Biochemist: The target is a DUF4198 domain-containing protein from Acidobacteriota, possibly just one domain of it.

Target sequence: MIKRCLLLLSFVTLAAASNFHIDLYQPTIVNGTTLKPGEARLELKENKAVLKQGKTTVEALVKVENAREKFPYTTVGYKEANHQIKDICLAGTTTRLVFE

Starting nanobody, numbered sequentially along the chain: QVQLQESGGGLVQAGGSLRLSCAASGNNIRVLIGGWYRQAPGKEREFVASIARDGTAVYADSVKGRFTISRDNAKNTVYLQMNSLKPEDTAVYYCAVNVYYSGGGSPPYLYWGQGTQVTVSS

In silico complex, binder last:
């Protein structure tokens, strides 16, 4: 008797990379590079954030953290010294990116 | 709740000076980064200057050498000294402040002032 598993739980393949629109309202230092205030694009590749602004591209390692609730809007956090980025909370997700 | 009170705008002749102030109030808040933006009619809002908690300041190229941003942490207040004003500086100036709460935990939020008009006549 051949057992039919008709209910294969399909593996939901979560995309490893996602693209986000980020508005920078402050000068933002990422991995030693200063991004100007304005629009930037963020691509998340596993634990690497790729930020693009015009011709400038900056890559940085991030820790991905998950909040209990979805963020209502995107926020960019800063360290206490100068304009160094601390984290990004992504709107419509529970995802917080913590910069090293 | 955080409230921002802007003051110091007005009408001035070209070459004159104005000093803008932005006082942040709210329970147990601290200013992390204070900044100023401006918007002329029909134009996009543009960055003017910002100052980090350690006093590090960044300026738009169009205002370097003429404008000075400063802060008074005891008063949760950010200042913009505007010298050698030009007609091109005419705009509504908005204070923009990242705050965080003493006691921590929450990410900082960006708050905007109501705007103050600066008009520079030729």
């Amino acid at each position: 008797m051949i057992k039919r598993c008709l209910l294969l739980l399909s593996f939901v393949t979560l995309a490893a990379a996602s693209n986000f629109h980020i508005d920078l309202y402050q000068p933002t230092i990422v991995n030693g590079t200063t991004l100007k205030p304005g629009e930037a694009r963020l691509e998340l590749k596993e634990n690497k954030a790729v930020l693009k602004q015009g011709k400038t591209t900056v890559e940085a390692l991030v820790k991905v953290e998950n909040a209990r609730e979805k963020f209502p809007y995107t926020t960019v956090g800063y360290k206490e010294a100068n304009h160094q980025i601390k984290d990004i909370c992504l709107a419509g997700t529970t995802t917080r990116l913590v910069f090293e | 709740q955080v409230q921002l009170q802007e003051s110091g705008g007005g009408l001035v002749q070209a070459g004159g000076s104005l000093r803008l102030s932005c006082a942040a109030s709210g329970n147990n808040i601290r200013v992390l980064i204070g900044g100023w933006y401006r918007q002329a009619p029909g134009k996009e809002r543009e960055f003017v200057a910002s100052i980090a908690r350690d006093g590090t300041a960044v300026y738009a190229d169009s205002v370097k050498g003429r404008f000075t941003i400063s802060r008074d942490n005891a008063k949760n207040t950010v200042y913009l000294q505007m010298n050698s004003l030009k007609p091109e500086d005419t705009a509504v100036y908005y204070c923009a402040v990242n705050v965080y709460y003493s006691g921590g935990g929450s990410p900082p939020y960006l708050y905007w002032g109501q705007g103050t008009q600066v008009t520079v006549s030729s």

Structural biologist: All the structures and binding effects here are computed, and none comes from experimental measurement.

Biochemist: What happens when the nanobody's Leu32 goes to Tyr and Pro108 to Val?

Structural biologist: The design ranks lower than the start. Leu32, in CDR1, lies against the target's Tyr78 and Glu80, and Pro108, in CDR3, against its Gly77. With both replaced, the model cannot place the nanobody reliably. Tyrosine may be too bulky, or valine may loosen a loop that proline stiffens, but the effects can't be separated.

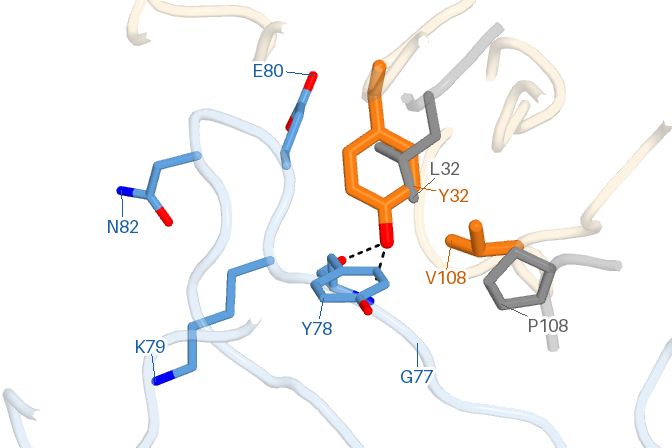
Leu32 to Tyr and Pro108 to Val near the target's Gly77, Tyr78 and Glu80, with old side chains gray, new ones orange and target residues blue. Here and below, any dashes link polar atoms that lie close in one sampled model; only those that persist from model to model count as bonds in the text.

Biochemist: Back on the starting design, how about Asp54 to Tyr in CDR2?

Structural biologist: By the model, that is far less likely to bind. Asp54 rests on the target's Ala81 and hydrogen bonds to the backbone of its Asn82. The tyrosine version has no dependable pose. I infer that a short polar side chain suits this close approach to the target loop better than a large ring.

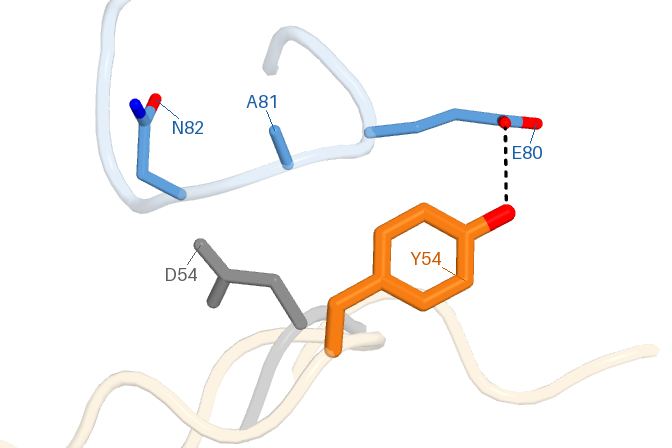
Asp54 to Tyr beside the target's Glu80, Ala81 and Asn82.

Biochemist: And Ile33 to Phe, in CDR1?

Structural biologist: It ranks far below the start. Ile33 fits among the target's Gln26, Tyr78 and His83, linking stretches that are distant in sequence. Phenylalanine is also hydrophobic, but its longer, flat side chain probably fits that space poorly, and the predicted complex becomes uncertain.

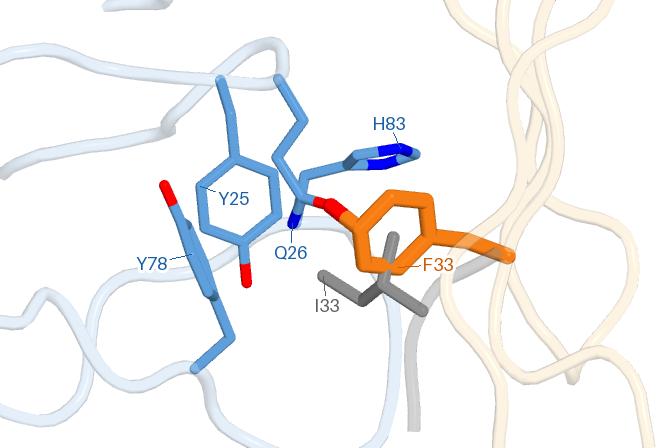
Ile33 to Phe among the target's Gln26, Tyr78 and His83.

Biochemist: What does Val58 to Ile do in CDR2?

Structural biologist: This design is more likely to bind, by the model, and becomes the working design. Valine touches the target's Pro27, while isoleucine, a carbon longer, also reaches His83. Nearby, the nanobody's Ser50 gains a hydrogen bond to the target's Gln26, and its Ala52 settles against His83. Asp54 loses its bond to the target's Asn82 backbone, but the fuller packing seems to outweigh that.

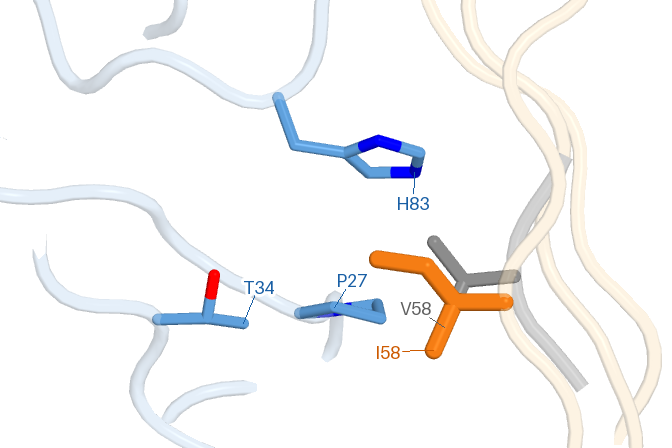
Val58 to Ile next to the target's Pro27 and His83.

Biochemist: Suppose Asp54 goes to Ser while Ile58 returns to Val.

Structural biologist: The pair ranks far lower than the working design. There, Asp54 contacts the target's Ala81 and Asn82, with a main-chain hydrogen bond to Ala81, and Ile58 spans its Pro27 and His83. Shortening both leaves the docking unresolved. We know valine ranks below isoleucine here, so serine's share of the drop is unclear.

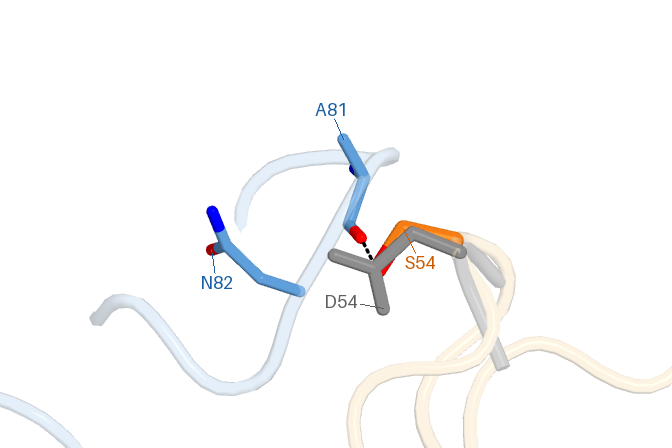
Asp54 to Ser beside the target's Ala81 and Asn82.

Biochemist: How does Ile51 to Leu compare?

Structural biologist: It ranks lower, so Ile51 stays. Either residue only grazes the target's His83, and the contacts don't explain the result. Moving the side chain's branch point might alter how CDR2 is supported, but that is a guess.

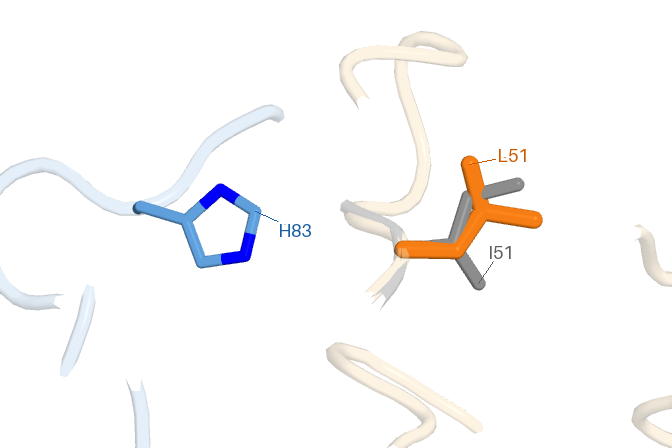
Ile51 to Leu near the target's His83.

Biochemist: What about Arg53 to Ser together with Asp54 to Tyr?

Structural biologist: The model makes that far less likely to bind. Arg53 lies along the target's Glu80 and forms a salt bridge with it, while Asp54 sits against its Ala81 and Asn82. No trustworthy arrangement emerges for the mutant. Tyr54 alone has a similar effect on the starting design, so this doesn't show that the salt bridge is needed.

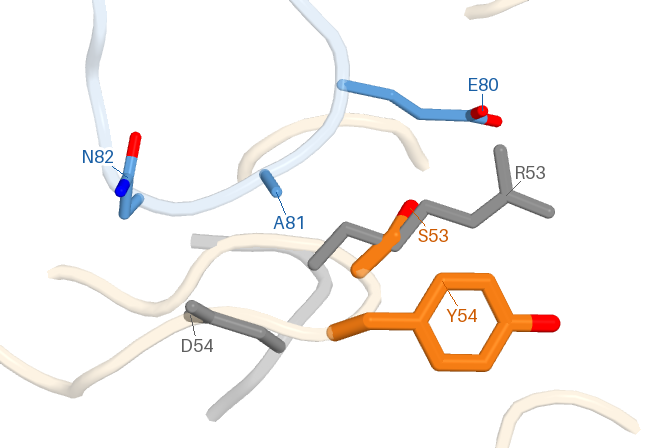
Arg53 to Ser and Asp54 to Tyr facing the target's Glu80, Ala81 and Asn82.

Biochemist: Over in CDR3, what comes of Leu110 to Ser?

Structural biologist: The design ranks higher, and Ser110 is carried forward. Serine touches the target's Tyr25, as leucine does, and the differences lie elsewhere. The nanobody's Tyr37 shifts its packing from the target's Tyr25 to Pro37. Asp54 gains a main-chain hydrogen bond with the target's Glu80 and recovers the bond to its Asn82 backbone, while Leu32 loses touch with Glu80. The smaller residue may let the whole nanobody settle a little differently.

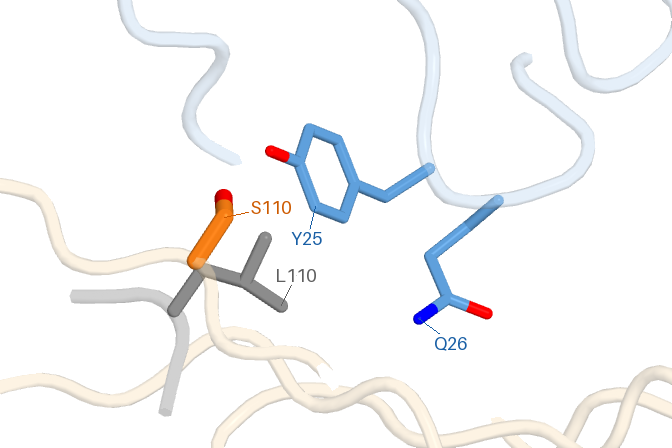
Leu110 to Ser by the target's Tyr25 and Gln26.

Biochemist: With Ile58 and Ser110 in place, how does Gly35 to Pro fare?

Structural biologist: It is far less likely to bind, by the model, which finds no convincing complex. Gly35, at the end of CDR1, only brushes the target's Gln26. Proline adds bulk, restricts the backbone and removes an amide hydrogen, so it could disturb the nanobody's own strand as well as crowd the target.

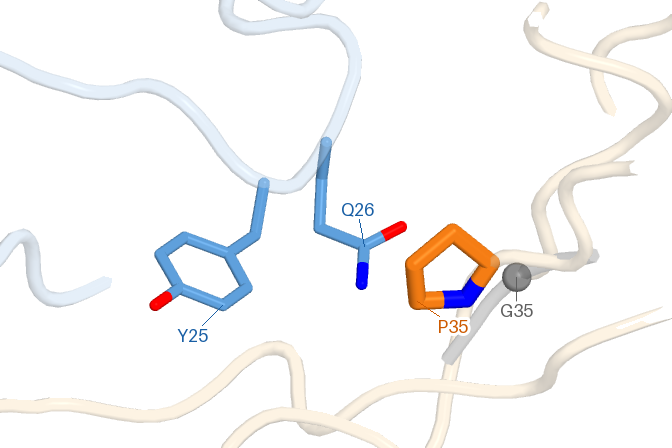
Gly35 to Pro near the target's Tyr25 and Gln26, with the variant laid onto the earlier design's pose.

Biochemist: What if Ile58 becomes Tyr?

Structural biologist: That ranks far lower. Isoleucine nestles against the target's Pro27 and His83, whereas with tyrosine the binding position is undetermined. Taken with the valine result, this suggests a limited space that valine underfills and an aromatic ring overfills.

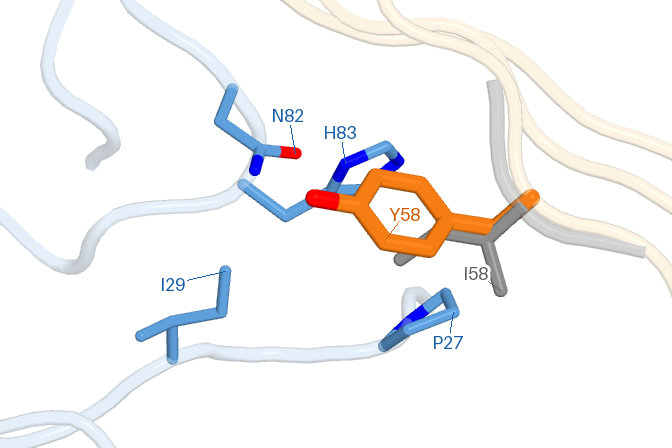
Ile58 to Tyr near the target's Pro27 and His83, with the variant laid onto the earlier design's pose.

Biochemist: And Val97 to Gly with Asn98 to Asp, in CDR3?

Structural biologist: Together they rank far below the working design. Val97 has only a marginal contact with the target's Gln26, and Asn98 lies against its Tyr78. The mutant's placement is unreliable. Glycine could slacken the base of the loop, and aspartate could bring charge into a sheltered spot. Either or both might be responsible.

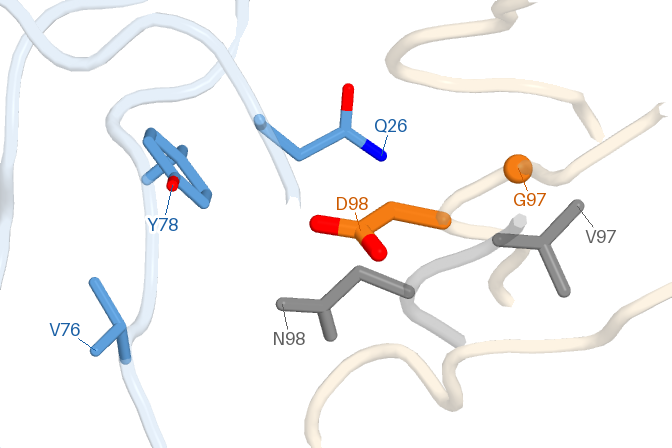
Val97 to Gly and Asn98 to Asp near the target's Gln26, Val76 and Tyr78.

Biochemist: How about Ile58 to Val paired with Tyr109 to Ile?

Structural biologist: By the model, this design is far less likely to bind. Val58 keeps the target's Pro27 but no longer reaches His83, and the nanobody's Tyr37 loses its contact with the target's Pro37. At 109, in CDR3, tyrosine and isoleucine both just skim the target's Tyr73. The lost packing plausibly contributes, though Ile109 may cost something too.

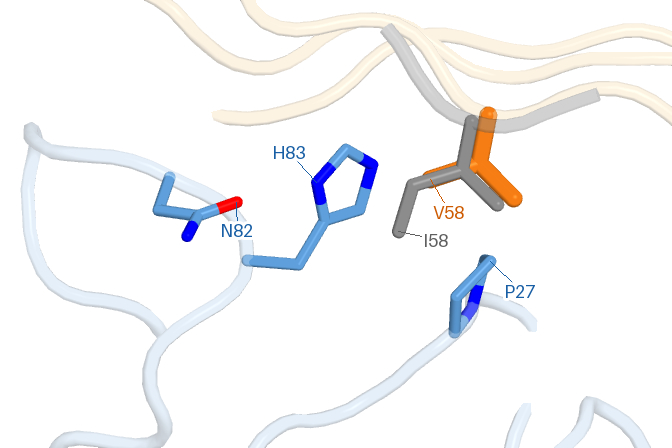
Ile58 to Val beside the target's Pro27 and His83.

Biochemist: What does Ala52 to Phe do in CDR2?

Structural biologist: The design ranks far lower. Alanine's methyl group tucks against the target's Asn82 and His83, and with phenylalanine the model settles on no clear pose. CDR2 probably sits too close to that target loop to admit a ring.

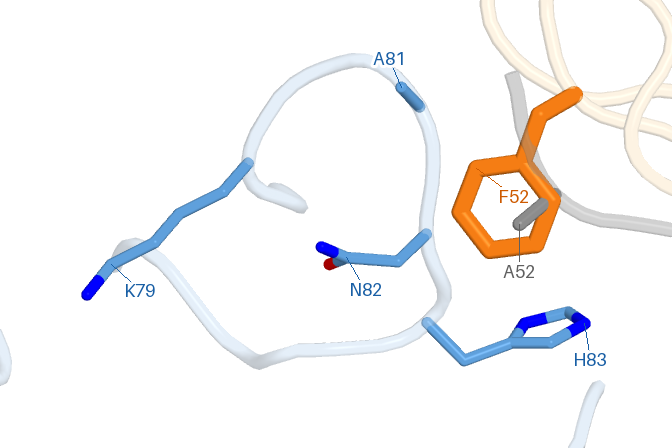
Ala52 to Phe by the target's Ala81, Asn82 and His83.

Biochemist: What about Arg53 to Tyr with Tyr109 to Lys?

Structural biologist: The combination ranks higher and takes over as the working design. Tyr53 gives up the salt bridge but still lies against the target's Glu80, which the nanobody's Asp54 now packs against too. Lys109 makes fuller contact with the target's Tyr73 than tyrosine does, perhaps because its flexible chain can lie along the ring. Neither mutation can be credited alone, but the salt bridge appears dispensable in this combination.

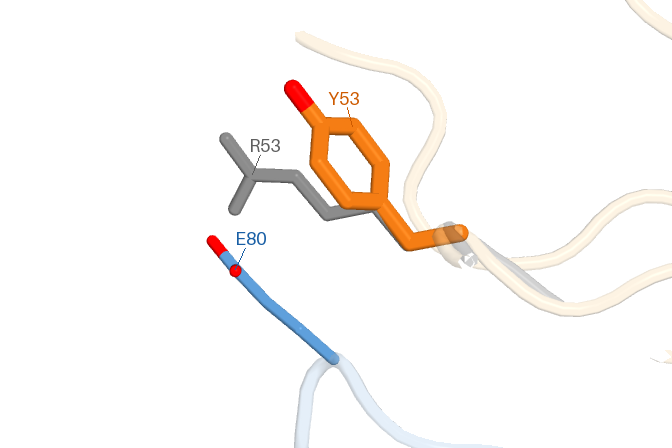
Arg53 to Tyr against the target's Glu80.

Biochemist: From there, how does Ile33 to Thr do?

Structural biologist: It is far less likely to bind, by the model, and yields no credible pose. Threonine keeps isoleucine's branching but is shorter and polar, so it presumably fills the space among the target's Gln26, Tyr78 and His83 less well. Since phenylalanine also ranks far lower, both shape and hydrophobicity seem to matter.

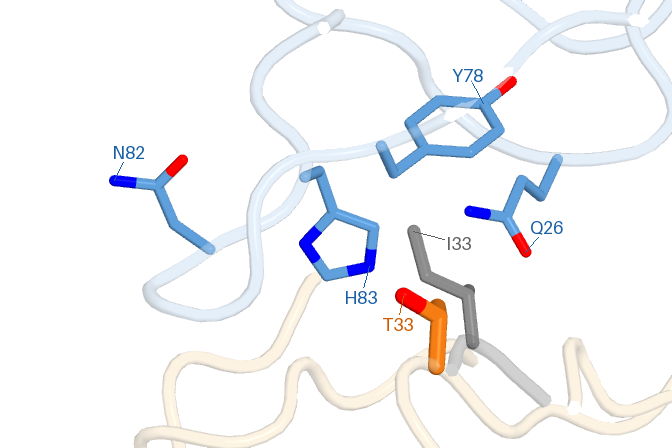
Ile33 to Thr among the target's Gln26, Tyr78 and His83.

Biochemist: And Ile33 to Phe combined with Ala52 to Leu?

Structural biologist: That design falls far lower in the ranking, with its docking left uncertain. Both original residues touch the target's His83, with Ile33 also meeting its Gln26 and Tyr78, and Ala52 its Asn82. Enlarging both probably crowds the histidine. Phe33 already ranks far lower alone, so we learn little about Leu52 itself.

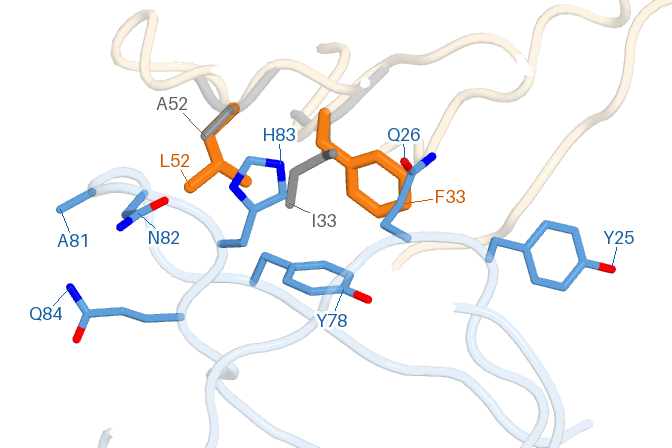
Ile33 to Phe and Ala52 to Leu around the target's Gln26, Tyr78, Asn82 and His83, with the variant laid onto the earlier design's pose.

Biochemist: What happens with Ser50 to Asp, in CDR2?

Structural biologist: The model rates it far less likely to bind. Ser50 hydrogen bonds to the target's Gln26 and His83 and fits against its Pro27 and His83. With aspartate, no pose is well supported. A carboxylate is larger, costly to bury and unable to donate a hydrogen bond as a hydroxyl can, any of which could matter here.

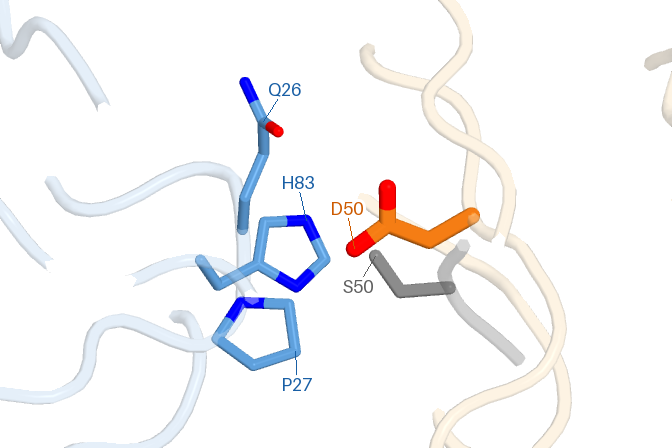
Ser50 to Asp among the target's Gln26, Pro27 and His83.

Biochemist: And Lys109 to Thr?

Structural biologist: It ranks higher, so Thr109 is kept. Lysine leans on the target's Tyr73, whereas threonine packs against Thr75 and hydrogen bonds to the backbone of Val76, both in a target strand. The nanobody's Pro108 picks up the Tyr73 contact, while its Pro107 lets go of Thr75. A short, branched residue with a hydroxyl seems well suited to lying close along that strand.

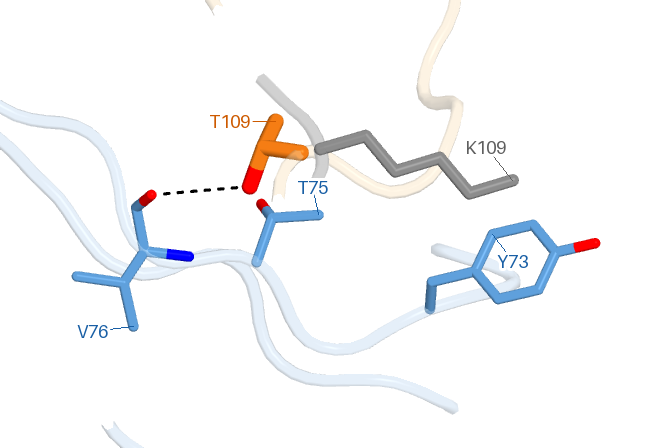
Lys109 to Thr near the target's Tyr73, Thr75 and Val76.

Biochemist: Which design is best overall?

Structural biologist: That one, carrying Arg53 to Tyr, Val58 to Ile, Leu110 to Ser and Tyr109 to Thr by way of lysine. It ranks far higher than the start, and its interface is predicted with confidence.

Final sequence: QVQLQESGGGLVQAGGSLRLSCAASGNNIRVLIGGWYRQAPGKEREFVASIAYDGTAIYADSVKGRFTISRDNAKNTVYLQMNSLKPEDTAVYYCAVNVYYSGGGSPPTSYWGQGTQVTVSS

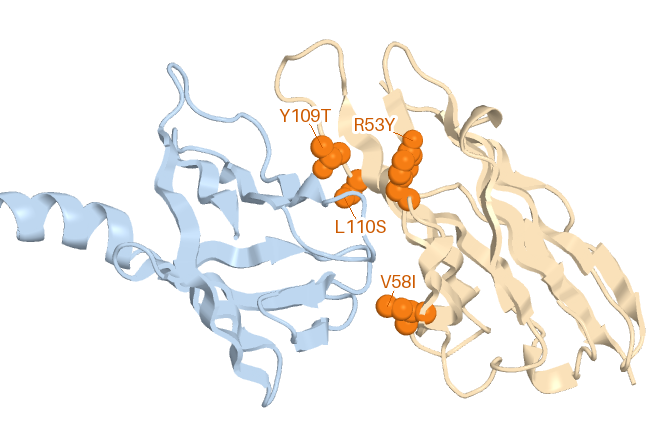
The whole final complex, with the target pale blue, the nanobody pale orange and side chains that differ from the start as orange spheres.

Biochemist: So what does this target want from a binder?

Structural biologist: The predictions favor a close fit around the target's Gln26, Pro27, Tyr78 and His83. On the nanobody, that means isoleucine at 33 and 58, a small neutral hydroxyl at 50 and a small side chain at 52. Along the target's loop from Glu80 to Asn82, they favor Asp54 with its bonds to the backbone, while Tyr53 is accommodated without a salt bridge.

In CDR3, they favor threonine at 109, against the target's Thr75 and Val76, and serine over leucine at 110, beside its Tyr25. The framework's Tyr37, Phe47 and Trp112 complete the modelled interface over the target's Tyr25, Pro27 and Pro37, though their importance is untested.

The predictions argue against aromatic rings at nanobody positions 33, 52, 54 and 58, shorter side chains at 33 and 58, aspartate at 50, leucine at 51 and proline at 35. Where the surfaces already meet closely, they favor matching the available space over adding bulk.